The target was the DNA-directed RNA polymerase subunit omega from Deferribacterales.

Target sequence: MAFLNIEKGVNREDVKSRFKLSLVASQRARELYENKEGTVPPQVEGYYKNVTIALAEIIENKITFEEEQEQDE

Starting minibinder sequence: SKLRRSIKELLNGFKKLKGVIKTIFKSKEGGPKDYLLMRRVDKAQDNVDKAAKKVKAAGGDKKKLKKAGASLDKQLGNLGDKVLQAFQAQLPHQ

Backbone model:
């Protein structure tokens, strides 16, 4: 299946909007580019893209976010 | 005020999203289809920038500020939609 259920990701209590989904997915994709291991397999065997893995992690509720956590120390 | 605080959070989120999108696009995962969708993302970013300018132009006028803030929120939703479309386009078609 080459389709991600965006509305399922948007409906998360810690997301609530397409804008927020796009932001958290982008931040997670950057983490994956920086050598972090993904928590879901690729949607299609042998095809690996970090942005689709990040979206899948959010949609499948495999990753959580803390809005109050600061990254700038 | 709560209206100003909400608008500041939207603008801060916009700045973060722009930075992260640029970083992701520099990866080797880009392609011609991604380029065209990223052009649509760029246009959506321009529209958010225009809404942000209207927020700044509203100054202390609460009626103008409320209207501009609603437009900003709407344009950010559209930007998010275009970004998500660009991400989904990196799925292989079957």

However plausible, the structures and binding effects described here were computed, not measured.

The binder mutant F87->K underperformed the starting design by a wide margin in silico. In the parent, F87 projected from helix 3 onto target A25, S26, V51 and L55. The mutant could not be placed reliably on the target, probably because this largely nonpolar patch offered nothing to offset the burial of a charged amine.

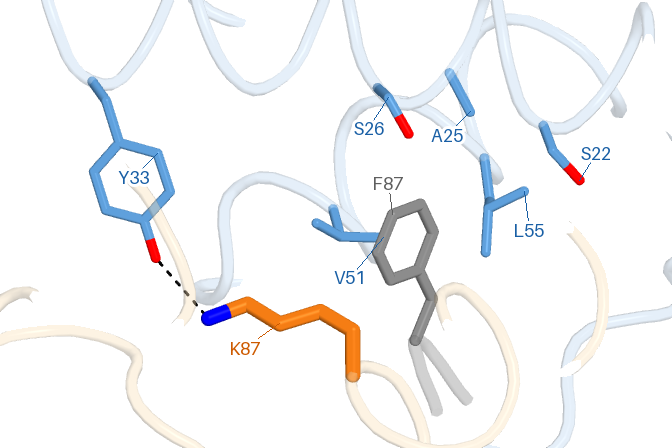
Binder swap F87->K, with the old side chain in gray, the new one in orange and target S22, A25, S26, Y33, V51 and L55 in blue. Dashes in these pictures mark polar contacts in a single prediction; only those that persist from model to model count as bonds in the text.

With F87->L, the modelled interaction became much weaker. Leucine kept the position hydrophobic, yet no dependable binding mode emerged. Nonpolar character alone therefore seemed insufficient, and spanning the patch from target A25 to L55 may have required the size and flat face of the phenyl ring.

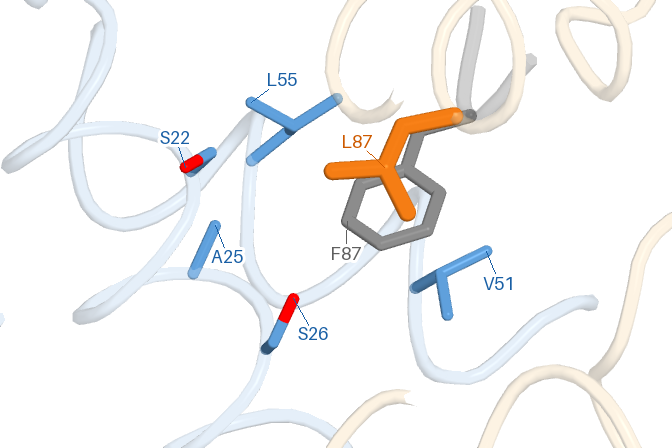
Binder swap F87->L beside target S22, A25, S26, V51 and L55.

The double mutant G13->Y, F87->L fell far short of the parent in silico. Binder G13, in helix 1, had only grazed target F19 and L23, and the mutant's placement was too uncertain to show whether tyrosine reached them. Since F87->L had been very damaging alone, the result said little about Y13.

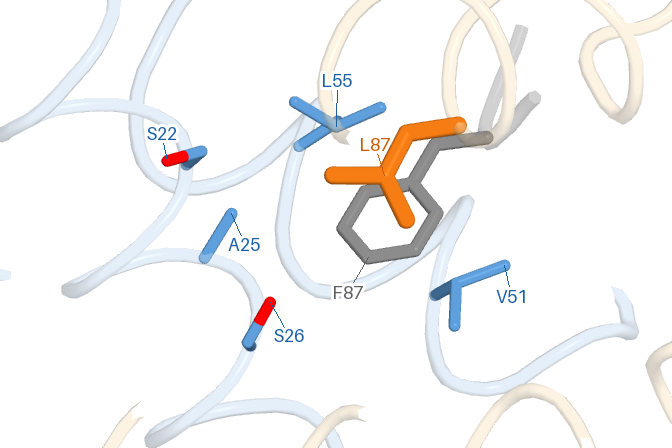
The F87->L swap of the double mutant, with target S22, A25, S26, V51 and L55.

Combining S27->T with L76->Y greatly weakened the modelled interaction. Binder S27 lay in a loop at the fringe of target Y33, while L76 in helix 3 rested against target F19. No reliable complex was obtained. The bulkier tyrosine may have crowded F19, but neither swap was examined separately.

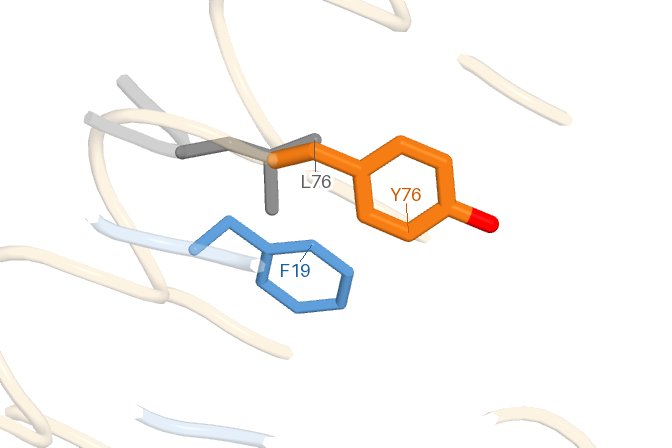
Binder swap L76->Y next to target F19.

The mutant carrying L84->D and F87->A heavily underperformed in silico. In the parent, L84 nestled among target I6, R18, L21 and S22, one helical turn from binder F87. The swaps put a carboxylate at a packed position and removed the neighbouring ring, and either could have accounted for the lack of a well-defined complex.

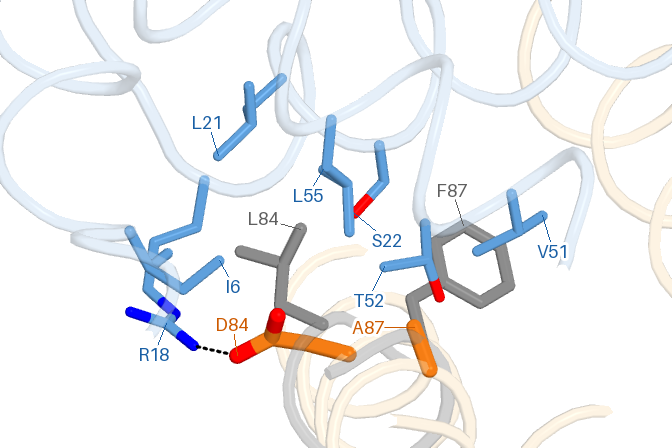
Binder swaps L84->D and F87->A among target I6, R18, L21, S22, V51, T52 and L55.

Q90->W made the modelled interaction weaker. Near the end of helix 3, binder Q90 had lain against target K49 and V51 and formed a backbone hydrogen bond to target Y47. Tryptophan retained only V51. Elsewhere, binder T23, I24 and P92 lost their contacts with target R30, S26 and V44, respectively, suggesting that the large indole shifted how the binder sat.

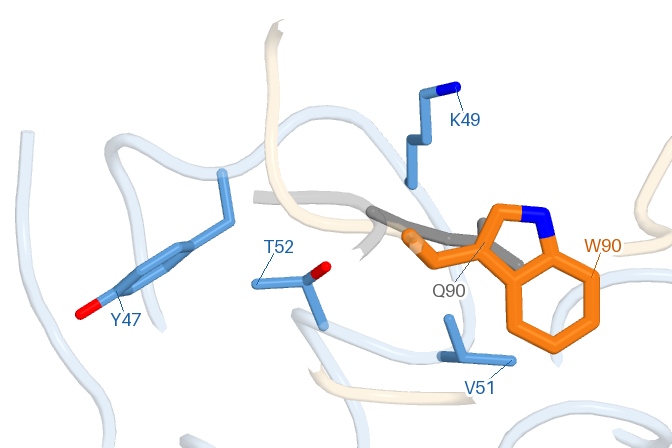
Binder swap Q90->W with target Y47, K49, V51 and T52.

G13->N left the modelled interaction essentially unchanged. Asparagine settled against target F19 and L23, which glycine had scarcely reached, but a polar amide probably gained little from these hydrophobic neighbours. The starting design remained the parent.

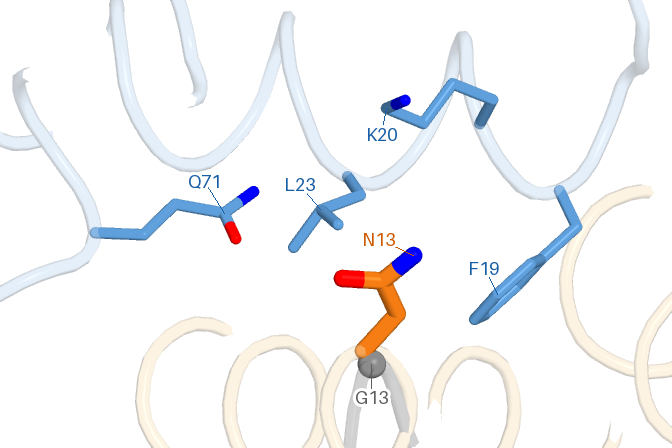
Binder swap G13->N near target F19, K20, L23 and Q71.

The L10->N mutant outperformed the parent in silico. This helix 1 position made only glancing contact with target F19, before and after the swap. Farther away, binder L91 exchanged target Q43 for Y47, and binder P92 lost target V44 and Y47. These contacts did not clearly explain the gain. The mutant became the new parent.

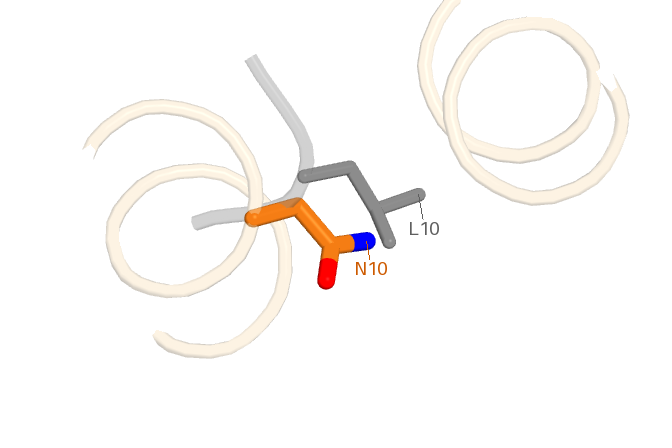
Binder swap L10->N, with no target residue near enough to be drawn.

When V20->Y and P92->N were introduced together, the modelled interaction got stronger. In helix 1, Y20 kept valine's contacts with target S26, Q27 and R30 and extended to L23, whereas binder position 92 had no persistent contact as either residue. Binder T23 took over from E29 against target Y33, and binder Q94 came to lie on target Y48 and hydrogen-bonded to its backbone. Both the broader ring and a helix end freed of proline could have helped, and their effects were not separated. Both swaps were carried forward.

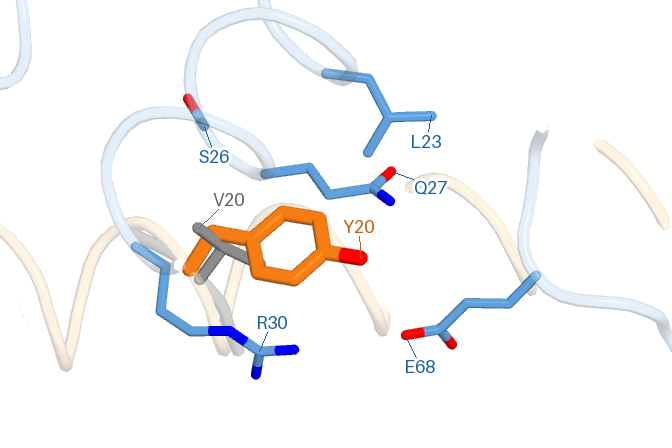
Binder swap V20->Y facing target L23, S26, Q27, R30 and E68.

The pair L17->F and L84->F underperformed the new parent severely in silico. Binder L17, in helix 1, had contacted target F19 and L23, and L84 had filled the space between target I6, R18, L21 and S22. The mutant had no trustworthy placement. Rigid rings may have been too bulky for one or both of these leucine sites.

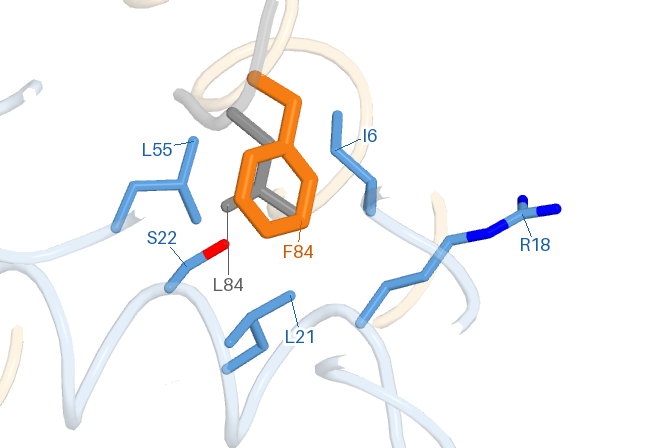
Binder swap L84->F among target I6, R18, L21, S22 and L55.

L91->V performed on a par with the parent in silico. At this helix 3 position, the shorter valine still met target A2, L4 and T52 but no longer reached F3 or Y47, so those contacts appeared dispensable. L91 was retained.

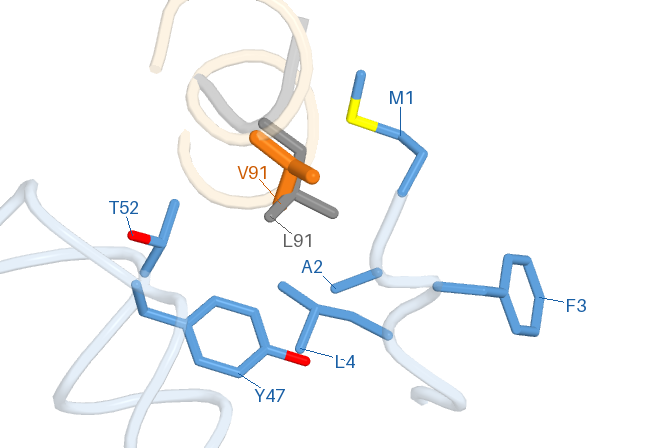
Binder swap L91->V with target M1, A2, F3, L4, Y47 and T52.

After G80->K, the modelled interaction was far weaker. Binder G80 in helix 3 had only brushed target R18, F19 and S22, yet the lysine mutant could not be positioned with any certainty. Glycine probably allowed a close approach that a long side chain obstructed, and a positive charge near target R18 may have added repulsion.

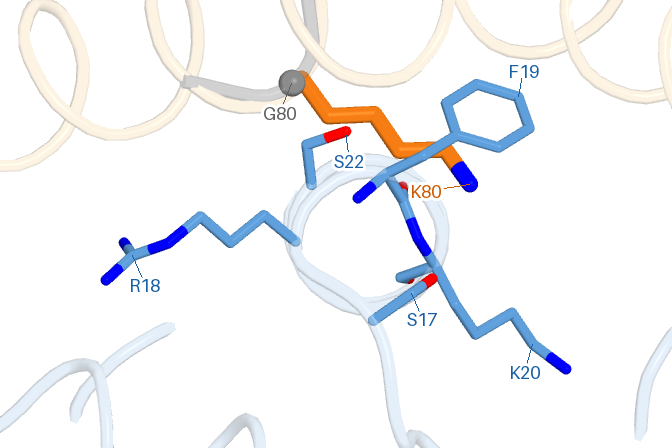
Binder swap G80->K, laid onto the parent's pose, with target S17, R18, F19, K20 and S22.

Y20->A together with L84->R gave a mutant that greatly underperformed in silico. Alanine removed the ring that had covered target L23, S26, Q27 and R30, while arginine brought a positive charge to the site bordered by target I6, L21 and the like-charged R18. With no reliable complex, the loss could not be apportioned between the swaps.

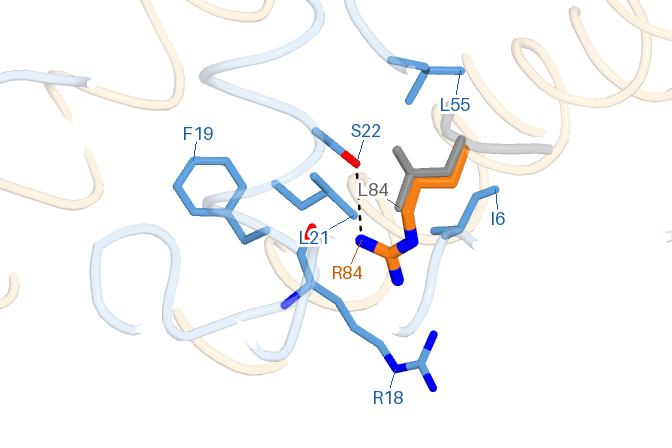
Binder swap L84->R among target I6, R18, F19, L21, S22 and L55.

The Y20->Q mutant roughly matched the parent in silico. Glutamine stayed against target S26, Q27 and R30 and added a hydrogen bond to R30, but gave up L23, and binder I24 lost contact with target A29. The polar bond may have compensated for the reduced packing, and a ring did not appear essential here. The parent kept Y20.

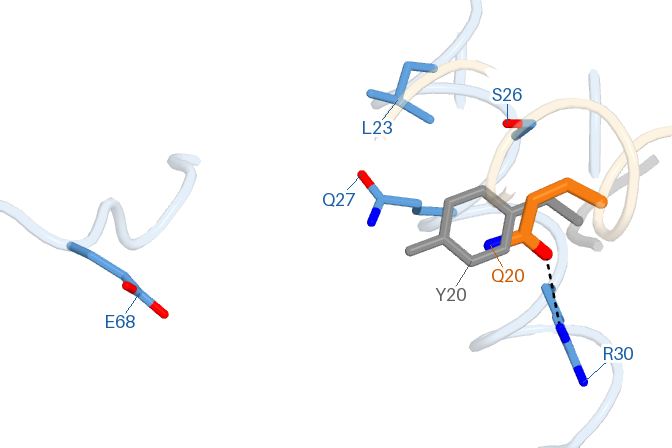
Binder swap Y20->Q facing target L23, S26, Q27, R30 and E68.

G30->F strengthened the modelled interaction. In the loop after binder helix 1, glycine had hardly reached target V51, whereas phenylalanine lay against it. Binder Q90 also gained a hydrogen bond to target K49. The ring plausibly extended the nonpolar cluster around V51, to which binder F87 already contributed. This mutant became the parent.

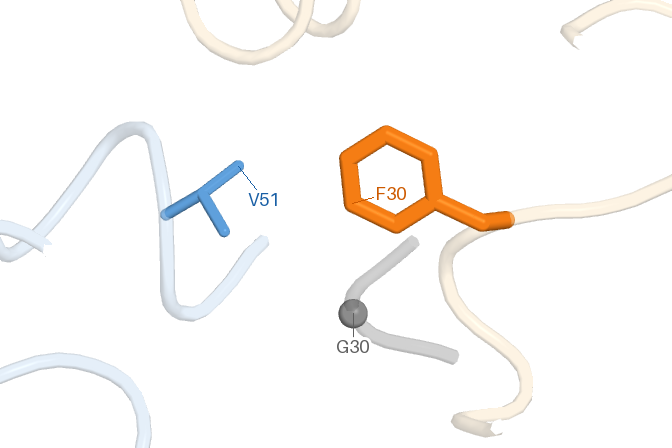
Binder swap G30->F beside target V51, with the old binder laid onto the new pose.

With F30->R, the binder underperformed its parent in silico. Arginine made no lasting contact with the target, binder Q88 came away from target I6, and the hydrogen bond from binder Q90 to target K49 disappeared. Like the comparison with glycine, this suggested that position 30 benefited from hydrophobic contact with target V51 and that size alone was not enough. F30 was kept.

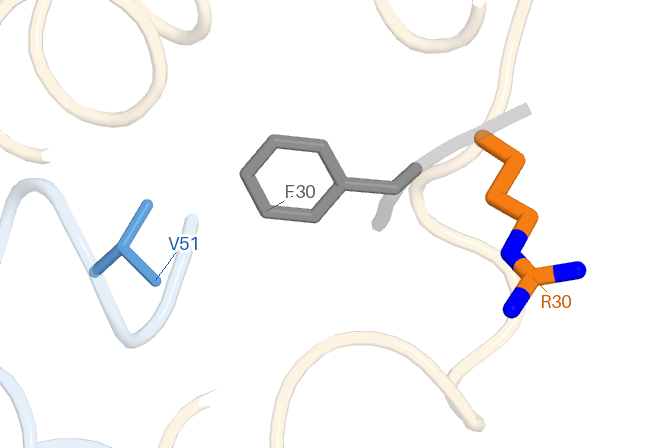
Binder swap F30->R beside target V51.

The best design overall carried L10->N, V20->Y, G30->F and P92->N. It far outperformed the starting design in silico, and its interface was predicted with confidence.

Final sequence: SKLRRSIKENLNGFKKLKGYIKTIFKSKEFGPKDYLLMRRVDKAQDNVDKAAKKVKAAGGDKKKLKKAGASLDKQLGNLGDKVLQAFQAQLNHQ

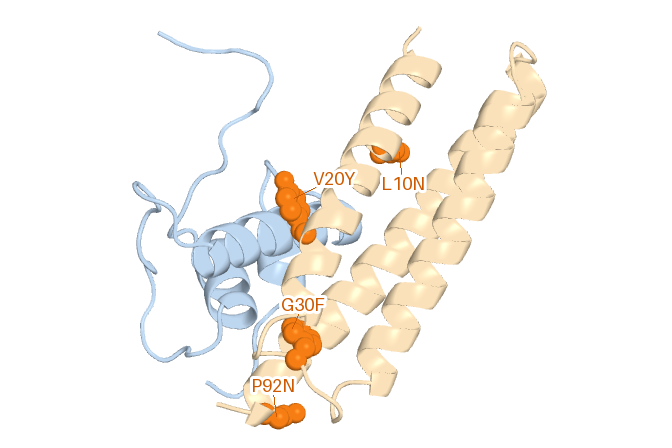
The whole final complex, with the target in pale blue, the binder in pale orange and side chains that differ from the start as orange spheres.

Overall, the predictions favored a closely fitted, mostly hydrophobic face on binder helix 3. This meant phenylalanine at 87 against target A25, S26, V51 and L55, glycine at 80, and probably leucine at 84, although that position was only changed alongside others. Binder L17 and L76 covered target F19, and either leucine or valine served at 91 against the target's N-terminal residues. Polar contacts bordered this core: binder D81 formed a salt bridge with target R18, while binder Q88, Q90 and E29 hydrogen-bonded to the target's L4 backbone, K49 and N50, respectively. Of these binder residues, only Q90 was varied.

The predictions also favored phenylalanine at binder position 30 over target V51, and accepted tyrosine or glutamine at 20 along target S26, Q27 and R30. Asparagine was preferred to leucine at 10 without an evident structural reason. The binder swaps to avoid were lysine or leucine at 87, lysine at 80, tryptophan at 90 and arginine at 30. Charged residues at 84 and aromatic ones at 17, 76 or 84 also looked unfavorable, though only on the evidence of double mutants.